# Side-chain replacements in a minibinder against a CHK kinase-like protein

The target was a CHK kinase-like domain-containing protein from Streptomyces, possibly a single domain of the full protein. Its binding site combined largely nonpolar helical surfaces with loops bearing both hydrophobic and charged residues.

Target sequence: MAPSPRLSSVLDKANAAESAETLTGLLRDGGALPGDGRVVASRVARMGGSGLVGAVARVHLEYAAGKPAGPASLVLKTASDVFDEGPQLAAMEVKFYRGVVPTLPEALAPLVVGSGLDERTGQSWLLLEDLGDSGFVRQIDGYSDSQALAAVRKLAVLHAHWWGRDLPRDLRWLTAPQDSAVAGFCARWLRSYGGPWPTALGDAPRRLLAGYDKLAARLGASPRTVVHGDFHSQNIAFGSGGQSHDARFIDFQFVQHGCGPLDVARLLATSLRTEVRREIETALVREYHGTLVARGVEGYELDRCVDDIRAALPWNLATPLALHVMGIQREGRHWPLRLPIVERCLAAIDDWGAWNGR

Starting sequence of the 81-residue binder: MLQALYFFAHLPRPSQVERLYQKFLEDLKDKEMTPEQQEEYEDIKESYQELKALGDNPDPDIMPKAYMTVFLMFQLEDEVF

Computed backbone of the complex, before any changes:
């Protein structure tokens, strides 16, 4: 069994021949390059969005003329070297791709062409199938009916596979949502601030603060599965064909062992325009739950699923409110809330009566 | 934004904030920005200089300034890309 190549073998411009040979080997071993196809050149282009925590780059590939070709490009993700805990976040994503993705009954994630993980140093990298840019929908634009239905159907496939299962030893690093470092930080900041809050938020900050521990306990009591942890439209790619079997999830940096409805609530509250959500949410919930049942989940009634989603909806406010408190502490400045998304969250909470969660 | 909160939950040191700032500058060099984004970019740079002027002093103002500067860097990168 060959050891994983070092990141420098993949990216180093000073070693272009070694990089081409390494990429050829990885593509052949991963089944993405047929026969005697061979990479002869590569070019790395930085991709945007999440570069501060880690590096995301597109690797463009050229192949030997007259031979079979593989993909035109790949996506390379690397650990951040700008803060000490960045490698832990990247390592968790590598562990997810190695330990969870191969167990799934459908292609739910990009093909892994190669990966490296050195737990001693924290160095890690992922070389992934490039899903392109055009399959993603900005949260602000919102999903269509068919996109939202496809997303929740595929989500239920992930959740059903792990529903109620004890995790094997190599996956026991997954934390419950309420035990995460992020959740703890949000709770501390929310408790540190007595107001005033922007008028647009109404009573929501007071209600969230007053019920935060009860909410966390309620979500911790729900059946557990492997959850994405940041399930919104910009982390879901639709390929050609446009159906749920073509949808791929990305960005597994915040995966958790928790309540599946947390992912549903995130999508409902952030990735649909409010008017669209009001029209289709009943159908979405039925599709999610129906797919769980069809995939063998037993003893989880629709009424309980509805209650779990209702309980999960206010959780979407913890992050933006904590960030707002942090911003207020800077004299003379107001950190911008992402107000259109926050307004969608508030509307969903109100529509579902979620402040009185059971 | 979960990435920013993850960073904050681990209580970043001034050297980590400086490394993040240098990466922020490198990522945004040569990027086209709207006038509003360019103003935000300049505000972030000013905010970092204010933070740097505080040094390692255990002044109660250093952590809020660090959090604000880091959050704005994440937000602007997300907007530009």
């Amino acid at each position: 069994m060959a050891p994983s190549p070092r990141l420098s073998s993949v990216l180093d411009k000073a070693n272009a021949a070694e990089s081409a040979e390494t990429l050829t080997g990885l593509l052949r071993d991963g089944g993405a390059l047929p026969g005697d196809g061979r990479v002869v050149a590569s070019r790395v282009a930085r991709m945007g969005g999440s570069g501060l925590v880690g590096a995301v780059a597109r690797v463009h590939l050229e192949y030997a003329a007259g031979k079979p070709a593989g993909p035109a490009s790949l996506v390379l993700k690397t650990a951040s070297d700008v803060f000490d805990e960045g490698p832990q976040l990247a390592a968790m994503e590598v562990k997810f791709y190695r330990g969870v993705v191969p167990t799934l009954p459908e292609a739910l994630a990009p093909l892994v062409v190669g990966s490296g993980l050195d737990e001693r140093t924290g160095q890690s990298w992922l070389l992934l199938e490039d899903l392109g840019d055009s399959g993603f929908v900005r949260q602000i634009d919102g999903y269509s009916d068919s996109q939202a239905l496809a997303a929740v159907r595929k989500l239920a496939v992930l959740h059903a596979h792990w529903w109620g299962r004890d995790l094997p030893r190599d996956l026991r690093w997954l934390t419950a949502p309420q035990d995460s470092a992020v959740a703890g930080f949000c709770a501390r900041w929310l408790r540190s601030y007595g107001g005033p809050w922007p008028t647009a938020l109404g009573d929501a900050p007071r209600r969230l603060l007053a019920g935060y521990d009860k909410l966390a306990a309620r979500l911790g009591a729900s059946p557990r599965t492997v959850v994405h942890g940041d399930f919104h439209s910009q982390n879901i790619a639709f390929g050609s064909g446009g159906q749920s079997h073509d949808a791929r999830f990305i960005d597994f940096q915040f995966v958790q062992h928790g309540c599946g409805p947390l992912d549903v609530a995130r999508l409902l509250a952030t990735s649909l325009r409010t008017e669209v959500r009001r029209e289709i949410e009943t159908a979405l919930v039925r599709e999610y739950h129906g797919t769980l049942v069809a995939r063998g989940v037993e003893g989880y009634e629709l009424d309980r699923c509805v209650d779990d989603i209702r309980a999960a909806l206010p959780w979407n406010l913890a992050t933006p409110l904590a960030l707002h408190v942090m911003g207020i502490q800077r004299e003379g400045r107001h950190w911008p809330l992402r107000l259109p998304i926050v307004e969608r969250c508030l509307a969903a909470i109100d529509d579902w009566g979620a402040w009185n969660g059971r | 934004m979960l990435q920013a909160l993850y960073f904050f939950a681990h209580l970043p040191r001034p050297s980590q904030v400086e490394r993040l700032y240098q990466k922020f500058l490198e990522d945004l060099k040569d990027k086209e920005m709207t006038p509003e984004q360019q103003e935000e970019y300049e505000d972030i740079k000013e905010s970092y200089q204010e933070l740097k002027a505080l040094g390692d002093n255990p002044d109660p103002d250093i952590m809020p300034k660090a959090y604000m500067t880091v959050f704005l860097m994440f937000q602007l990168e997300d907007e530009v890309f």

All structures and changes in binding described here were computed, not measured at the bench. Each variant was compared with the parent sequence, the best design up to that point. Replacements always refer to the binder.

## Helices 1, 2 and 4 at the site

D27→P/M68→L was predicted to be deleterious. In the parent, D27 in helix 2 grazed target R46 and L52, while M68 in helix 4 lay against target G327, R330 and W335. The variant could not be placed reliably. Proline may have disrupted helix 2, but the two effects were not separated.

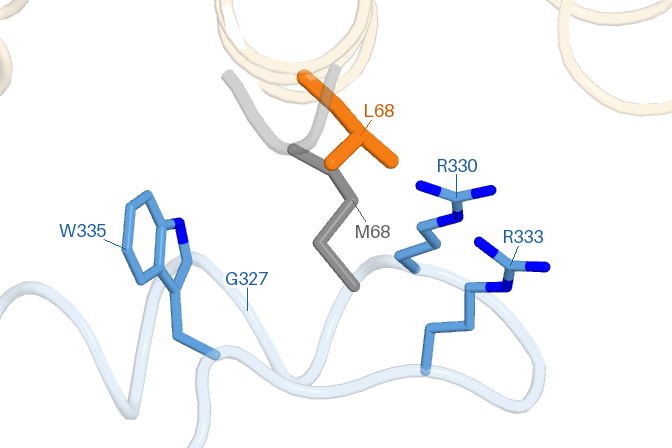
M68→L, with the old side chain in gray, the new one in orange, and target G327, R330, R333 and W335 in blue. Throughout, dashed lines are the polar contacts of just the one model drawn; a bond that most other predictions lack is treated as absent in the text.

With L72→F, predicted affinity increased, and the variant became the parent sequence. Leucine at this helix 4 position had scarcely reached target R330 and R333, whereas phenylalanine rested against target G327, Q329 and R330. The larger side chain probably bridged a gap.

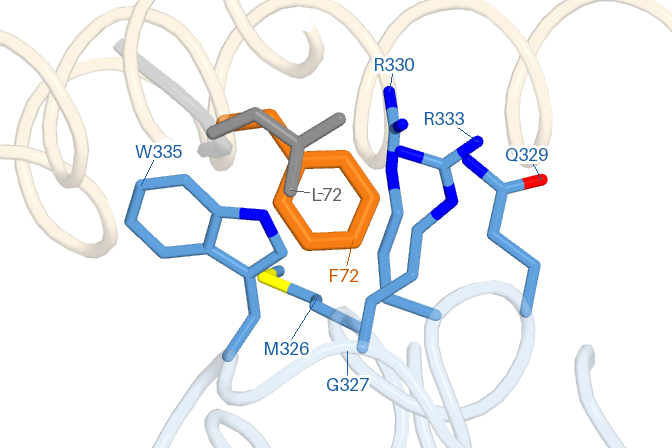
L72→F beside target G327, Q329, R330 and R333.

Q16→R/Q75→W was far less likely to bind, by the model. Q16 in helix 2 had skirted target residues V82 to E85, and Q75 in helix 4 had leaned on target W335. No dependable arrangement emerged for the variant, so it was unclear whether added charge, added bulk or both were responsible.

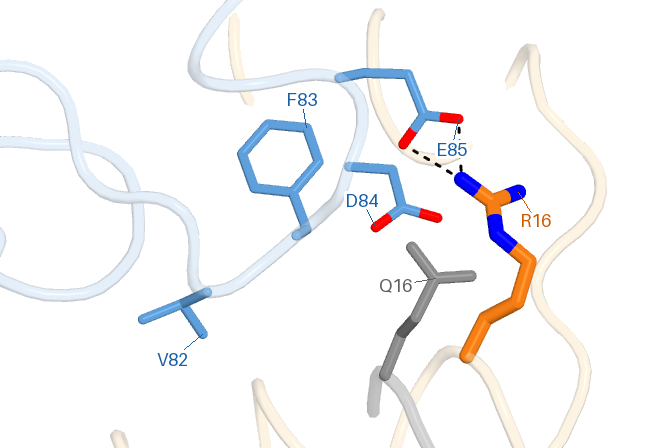
Q16→R near target V82, F83, D84 and E85.

F7→V/F8→L, in helix 1, was expected to be a stronger binder and was carried forward. Both smaller residues kept their partners: target F83 for V7, and target F185 and M326 for L8. Binder Y6 gained a hydrogen bond to the backbone of target E85, and binder H10 and P12 reached target F83, although salt bridges from helix 3 to target R333 were lost. Removing bulk may have let helix 1 seat more closely.

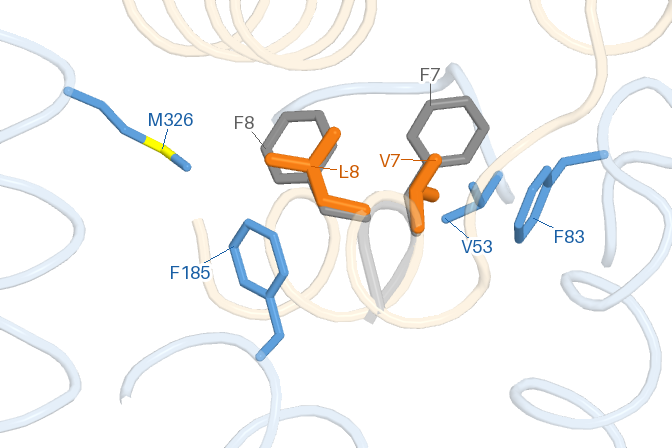
F7→V/F8→L with target V53, F83, F185 and M326.

## The target's hydrophobic loops and helical face

Predicted affinity was much lower for F24→D/F74→Y. In helix 2, D24 traded a slight contact with target L52 for a salt bridge to target R46. In helix 4, F74 had covered target S50, L52 and V53, but tyrosine retained only S50, and the binder shifted. The new ion pair apparently could not offset the cost of making two nonpolar positions more polar.

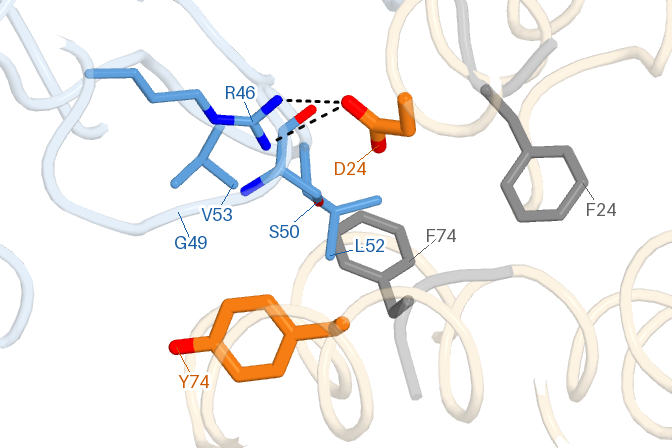
F24→D/F74→Y near target R46, S50, L52 and V53.

L20→R was predicted to be strongly deleterious. The leucine, in helix 2, had nestled among target L52, V82 and F83, and the variant had no reliable placement. This nonpolar patch probably offered nothing to compensate for burying a charge.

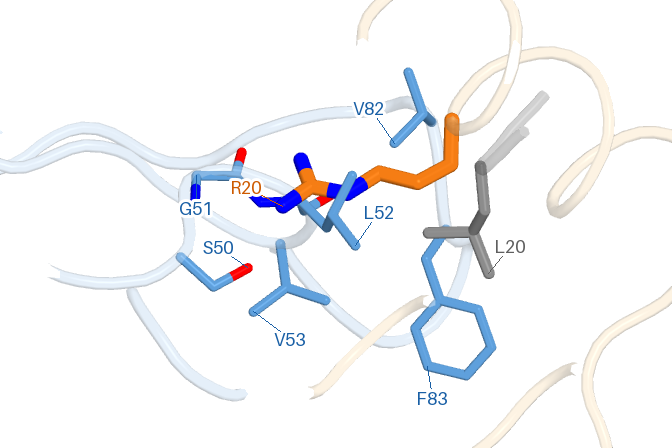
L20→R, laid onto the parent's pose, among target L52, V82 and F83.

A9→D decreased predicted affinity. In helix 1, alanine had fitted against target A181 and F185. Aspartate kept F185 and formed a salt bridge with target R188, but lost A181, while binder M1 and Y6 parted from target L323 and F254, respectively. A small nonpolar residue seemed to suit this close approach better than an ion pair.

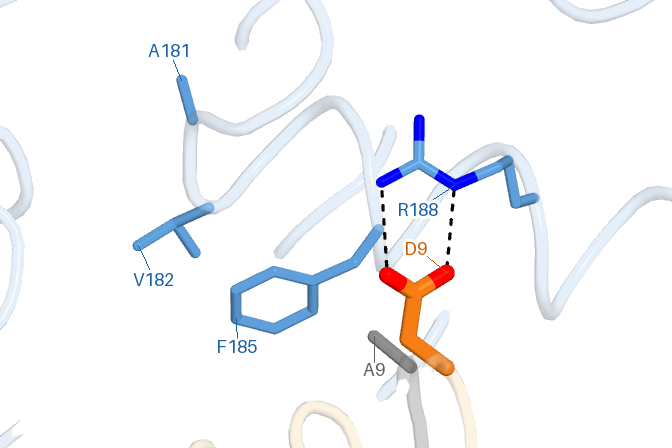
A9→D facing target A181, V182, F185 and R188.

## Along helix 4 and the interface rim

M68→L/F72→R was predicted to be neutral, leaving the parent sequence in place. L68 preserved methionine's contacts with target W189 and Q329 and added target M326. R72 still lay against target R330 despite their like charges. Its long side chain may have supplied reach much as phenylalanine did, or the two replacements may have offset each other.

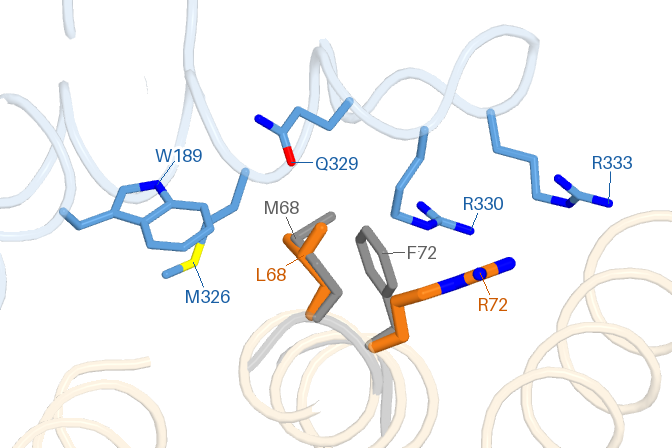
M68→L/F72→R with target W189, M326, Q329 and R330.

F71→M/F74→L was expected to be a weaker binder. Position 71 kept target M326 but exchanged target L323 for W335, and position 74 held target L52 while losing S50 and V53. Both new residues were hydrophobic, which suggested that aromatic size or shape mattered at one position or both.

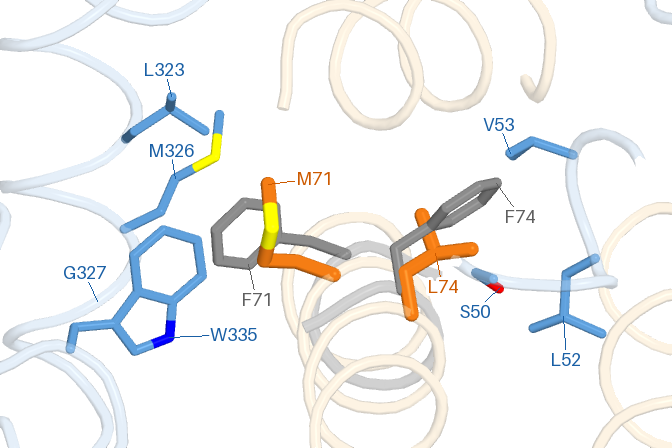
F71→M/F74→L with target S50, L52, V53, L323, M326 and W335.

For M68→L/Q75→M, predicted affinity was higher, and both replacements entered the parent sequence. L68 again added target M326. M75 gave up glutamine's hydrogen bond to target W335 but stayed against that residue, which binder E40 and F72 now also contacted. Methionine plausibly suited the aromatic surface, although neither replacement was tested alone.

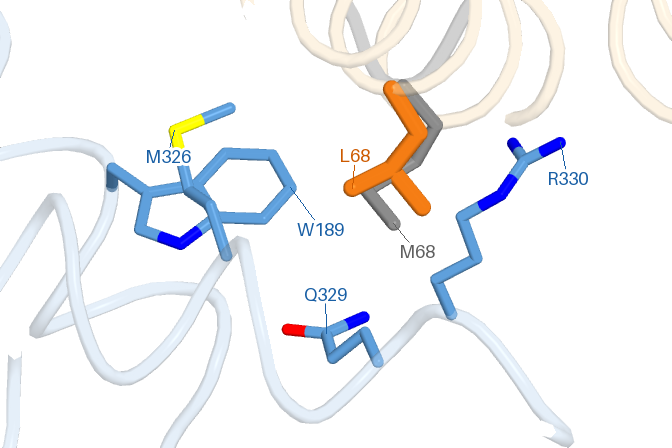
M68→L beside target W189, M326, Q329 and R330.

E36→D left predicted affinity essentially unchanged and was not retained. In helix 3, a backbone hydrogen bond between E36 and target R333 gave way to glancing contacts with target R333 and H334. That bond apparently contributed little.

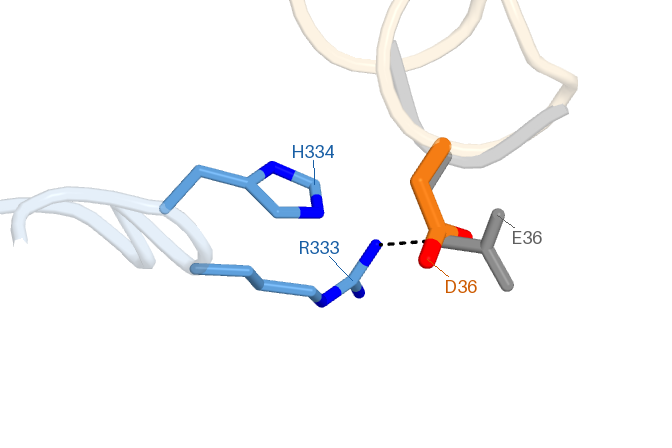
E36→D near target R333 and H334.

M73→T made the design less likely to bind, by the model. Both side chains only brushed target L52, so direct contacts did not explain the result. Elsewhere, binder H10 drew away from target F83 and binder K23 from target L52. The β-branched threonine may have supported helix 4 less well.

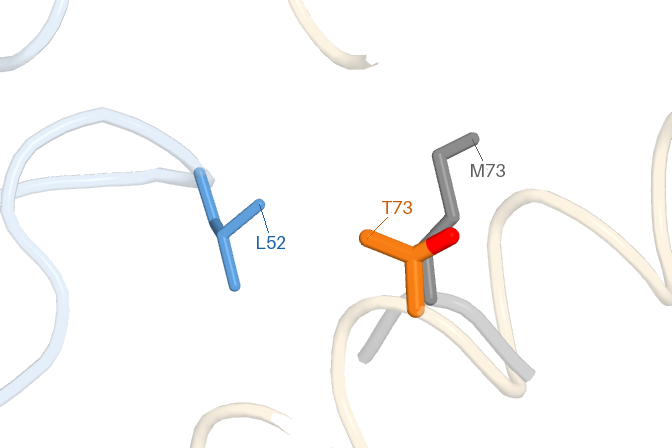
M73→T near target L52.

P64→N was predicted to be beneficial and joined the parent sequence. Proline had made only marginal contact with target W189, whereas asparagine formed a hydrogen bond to it. Binder L2 also gained target T319, and binder L5 gained target C186 and M326. The new bond, a less constrained helix 4 backbone, or both could have accounted for the gain.

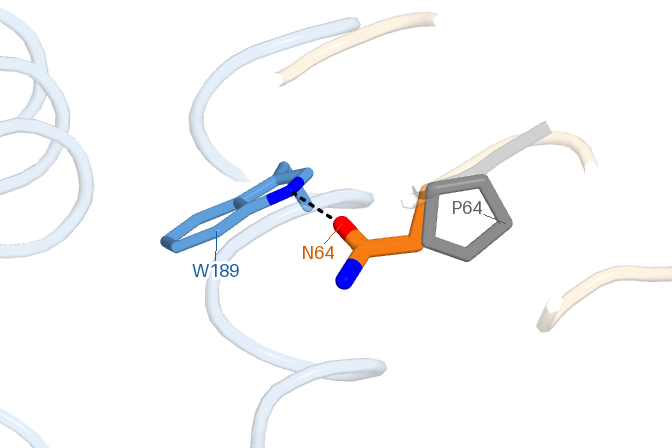
P64→N beside target W189.

Predicted affinity stayed about level with E36→D/D78→T, and the parent was kept. Position 36 again lost its backbone hydrogen bond with target R333. D78 had skimmed target G49 and S50, and T78 skimmed only S50, consistent with a tolerant position at the rim.

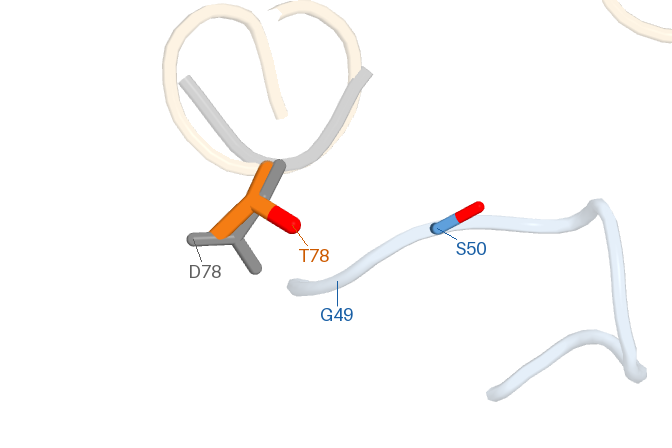
D78→T near target G49 and S50.

## Around the target's aromatic residues

L20→A/L68→F had lower predicted affinity. A20 still touched target F83, and F68 added target W189 to the existing contacts with M326 and Q329. However, binder L5 lost target C186 and M326, and binder Y6 lost target F83. Shrinking one side chain while enlarging the other may have unsettled helix 1.

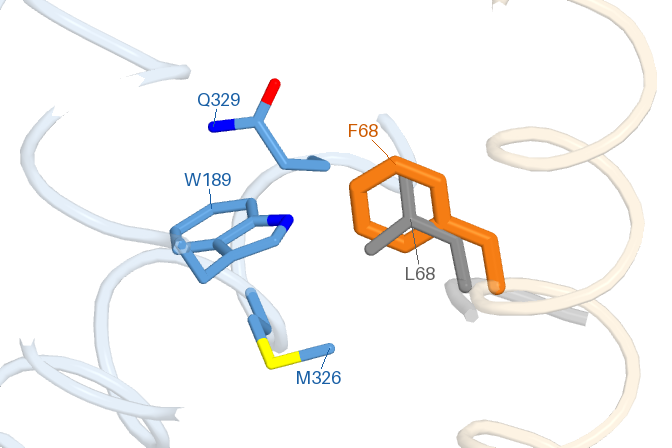
L68→F with target W189, M326 and Q329.

L8→M/L68→M was about as likely to bind as the parent, by the model, and was not adopted. M8 retained target F185 and M326, and M68 retained target M326 and Q329. Nonpolar side chains of similar size appeared interchangeable here.

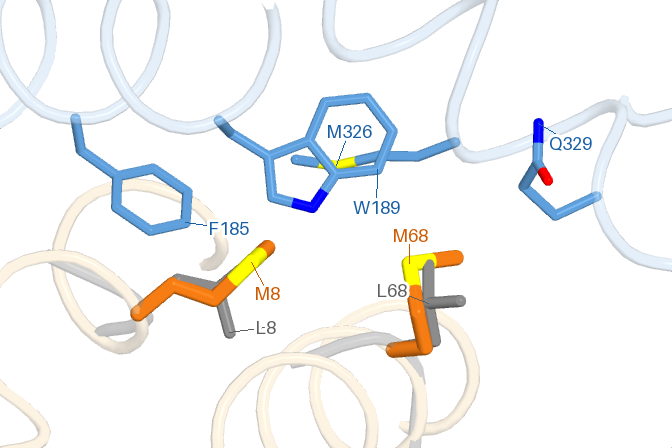
L8→M/L68→M beside target F185, W189, M326 and Q329.

L5→F was predicted to be neutral, so leucine remained. From helix 1, it already contacted target V182, F185, C186, T319, L323 and M326. Phenylalanine kept these and added target A322, suggesting a pocket that could accept a ring but was adequately filled without one.

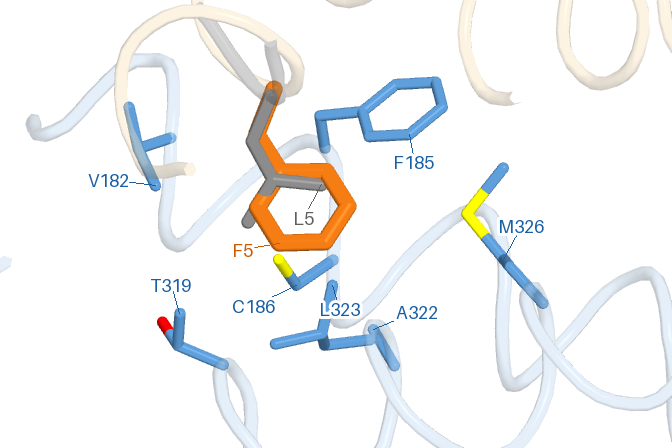
L5→F among target V182, F185, C186, T319, A322, L323 and M326.

## The assembled interface

The best design carried F7→V/F8→L/P64→N/M68→L/L72→F/Q75→M. Its interface was modelled with confidence, and its predicted affinity was far higher than that of the starting binder.

Final sequence: MLQALYVLAHLPRPSQVERLYQKFLEDLKDKEMTPEQQEEYEDIKESYQELKALGDNPDPDIMNKAYLTVFFMFMLEDEVF

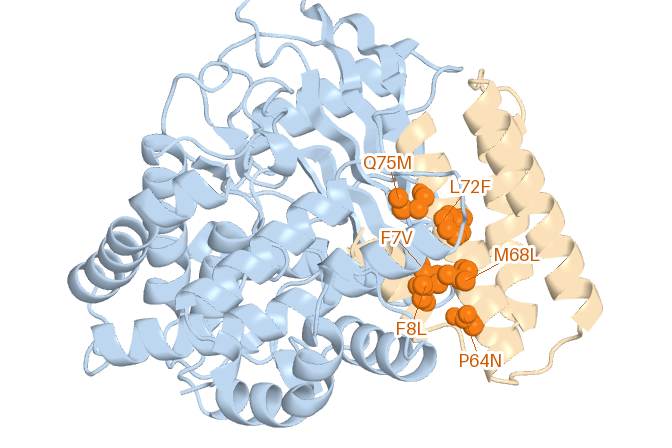
The final complex, with the target in pale blue, the binder in pale orange and side chains that differ from the start as orange spheres.

The predictions favored a closely fitted hydrophobic face built from binder helices 1, 2 and 4. In helix 1, this meant leucine or phenylalanine at position 5, Y6 against target F83 and F254, modest nonpolar residues at 7 and 8, and alanine at 9. Helix 2 offered L20 to target F83. In helix 4, the favored set was N64 hydrogen bonded to target W189, leucine or methionine at 68, phenylalanines at 71, 72 and 74, and methionines at 73 and 75. The preferences at 7, 8, 68, 71, 74 and 75 rested on paired replacements and were less certain.

The predictions disfavored aspartate at binder position 9, arginine at 20 and threonine at 73. Paired variants also cautioned against proline within helix 2, added polarity at 24 and 74, and larger residues at 16 and 75. Rim positions 36 and 78 tolerated change, whereas new salt bridges did not rescue variants that had lost nonpolar packing.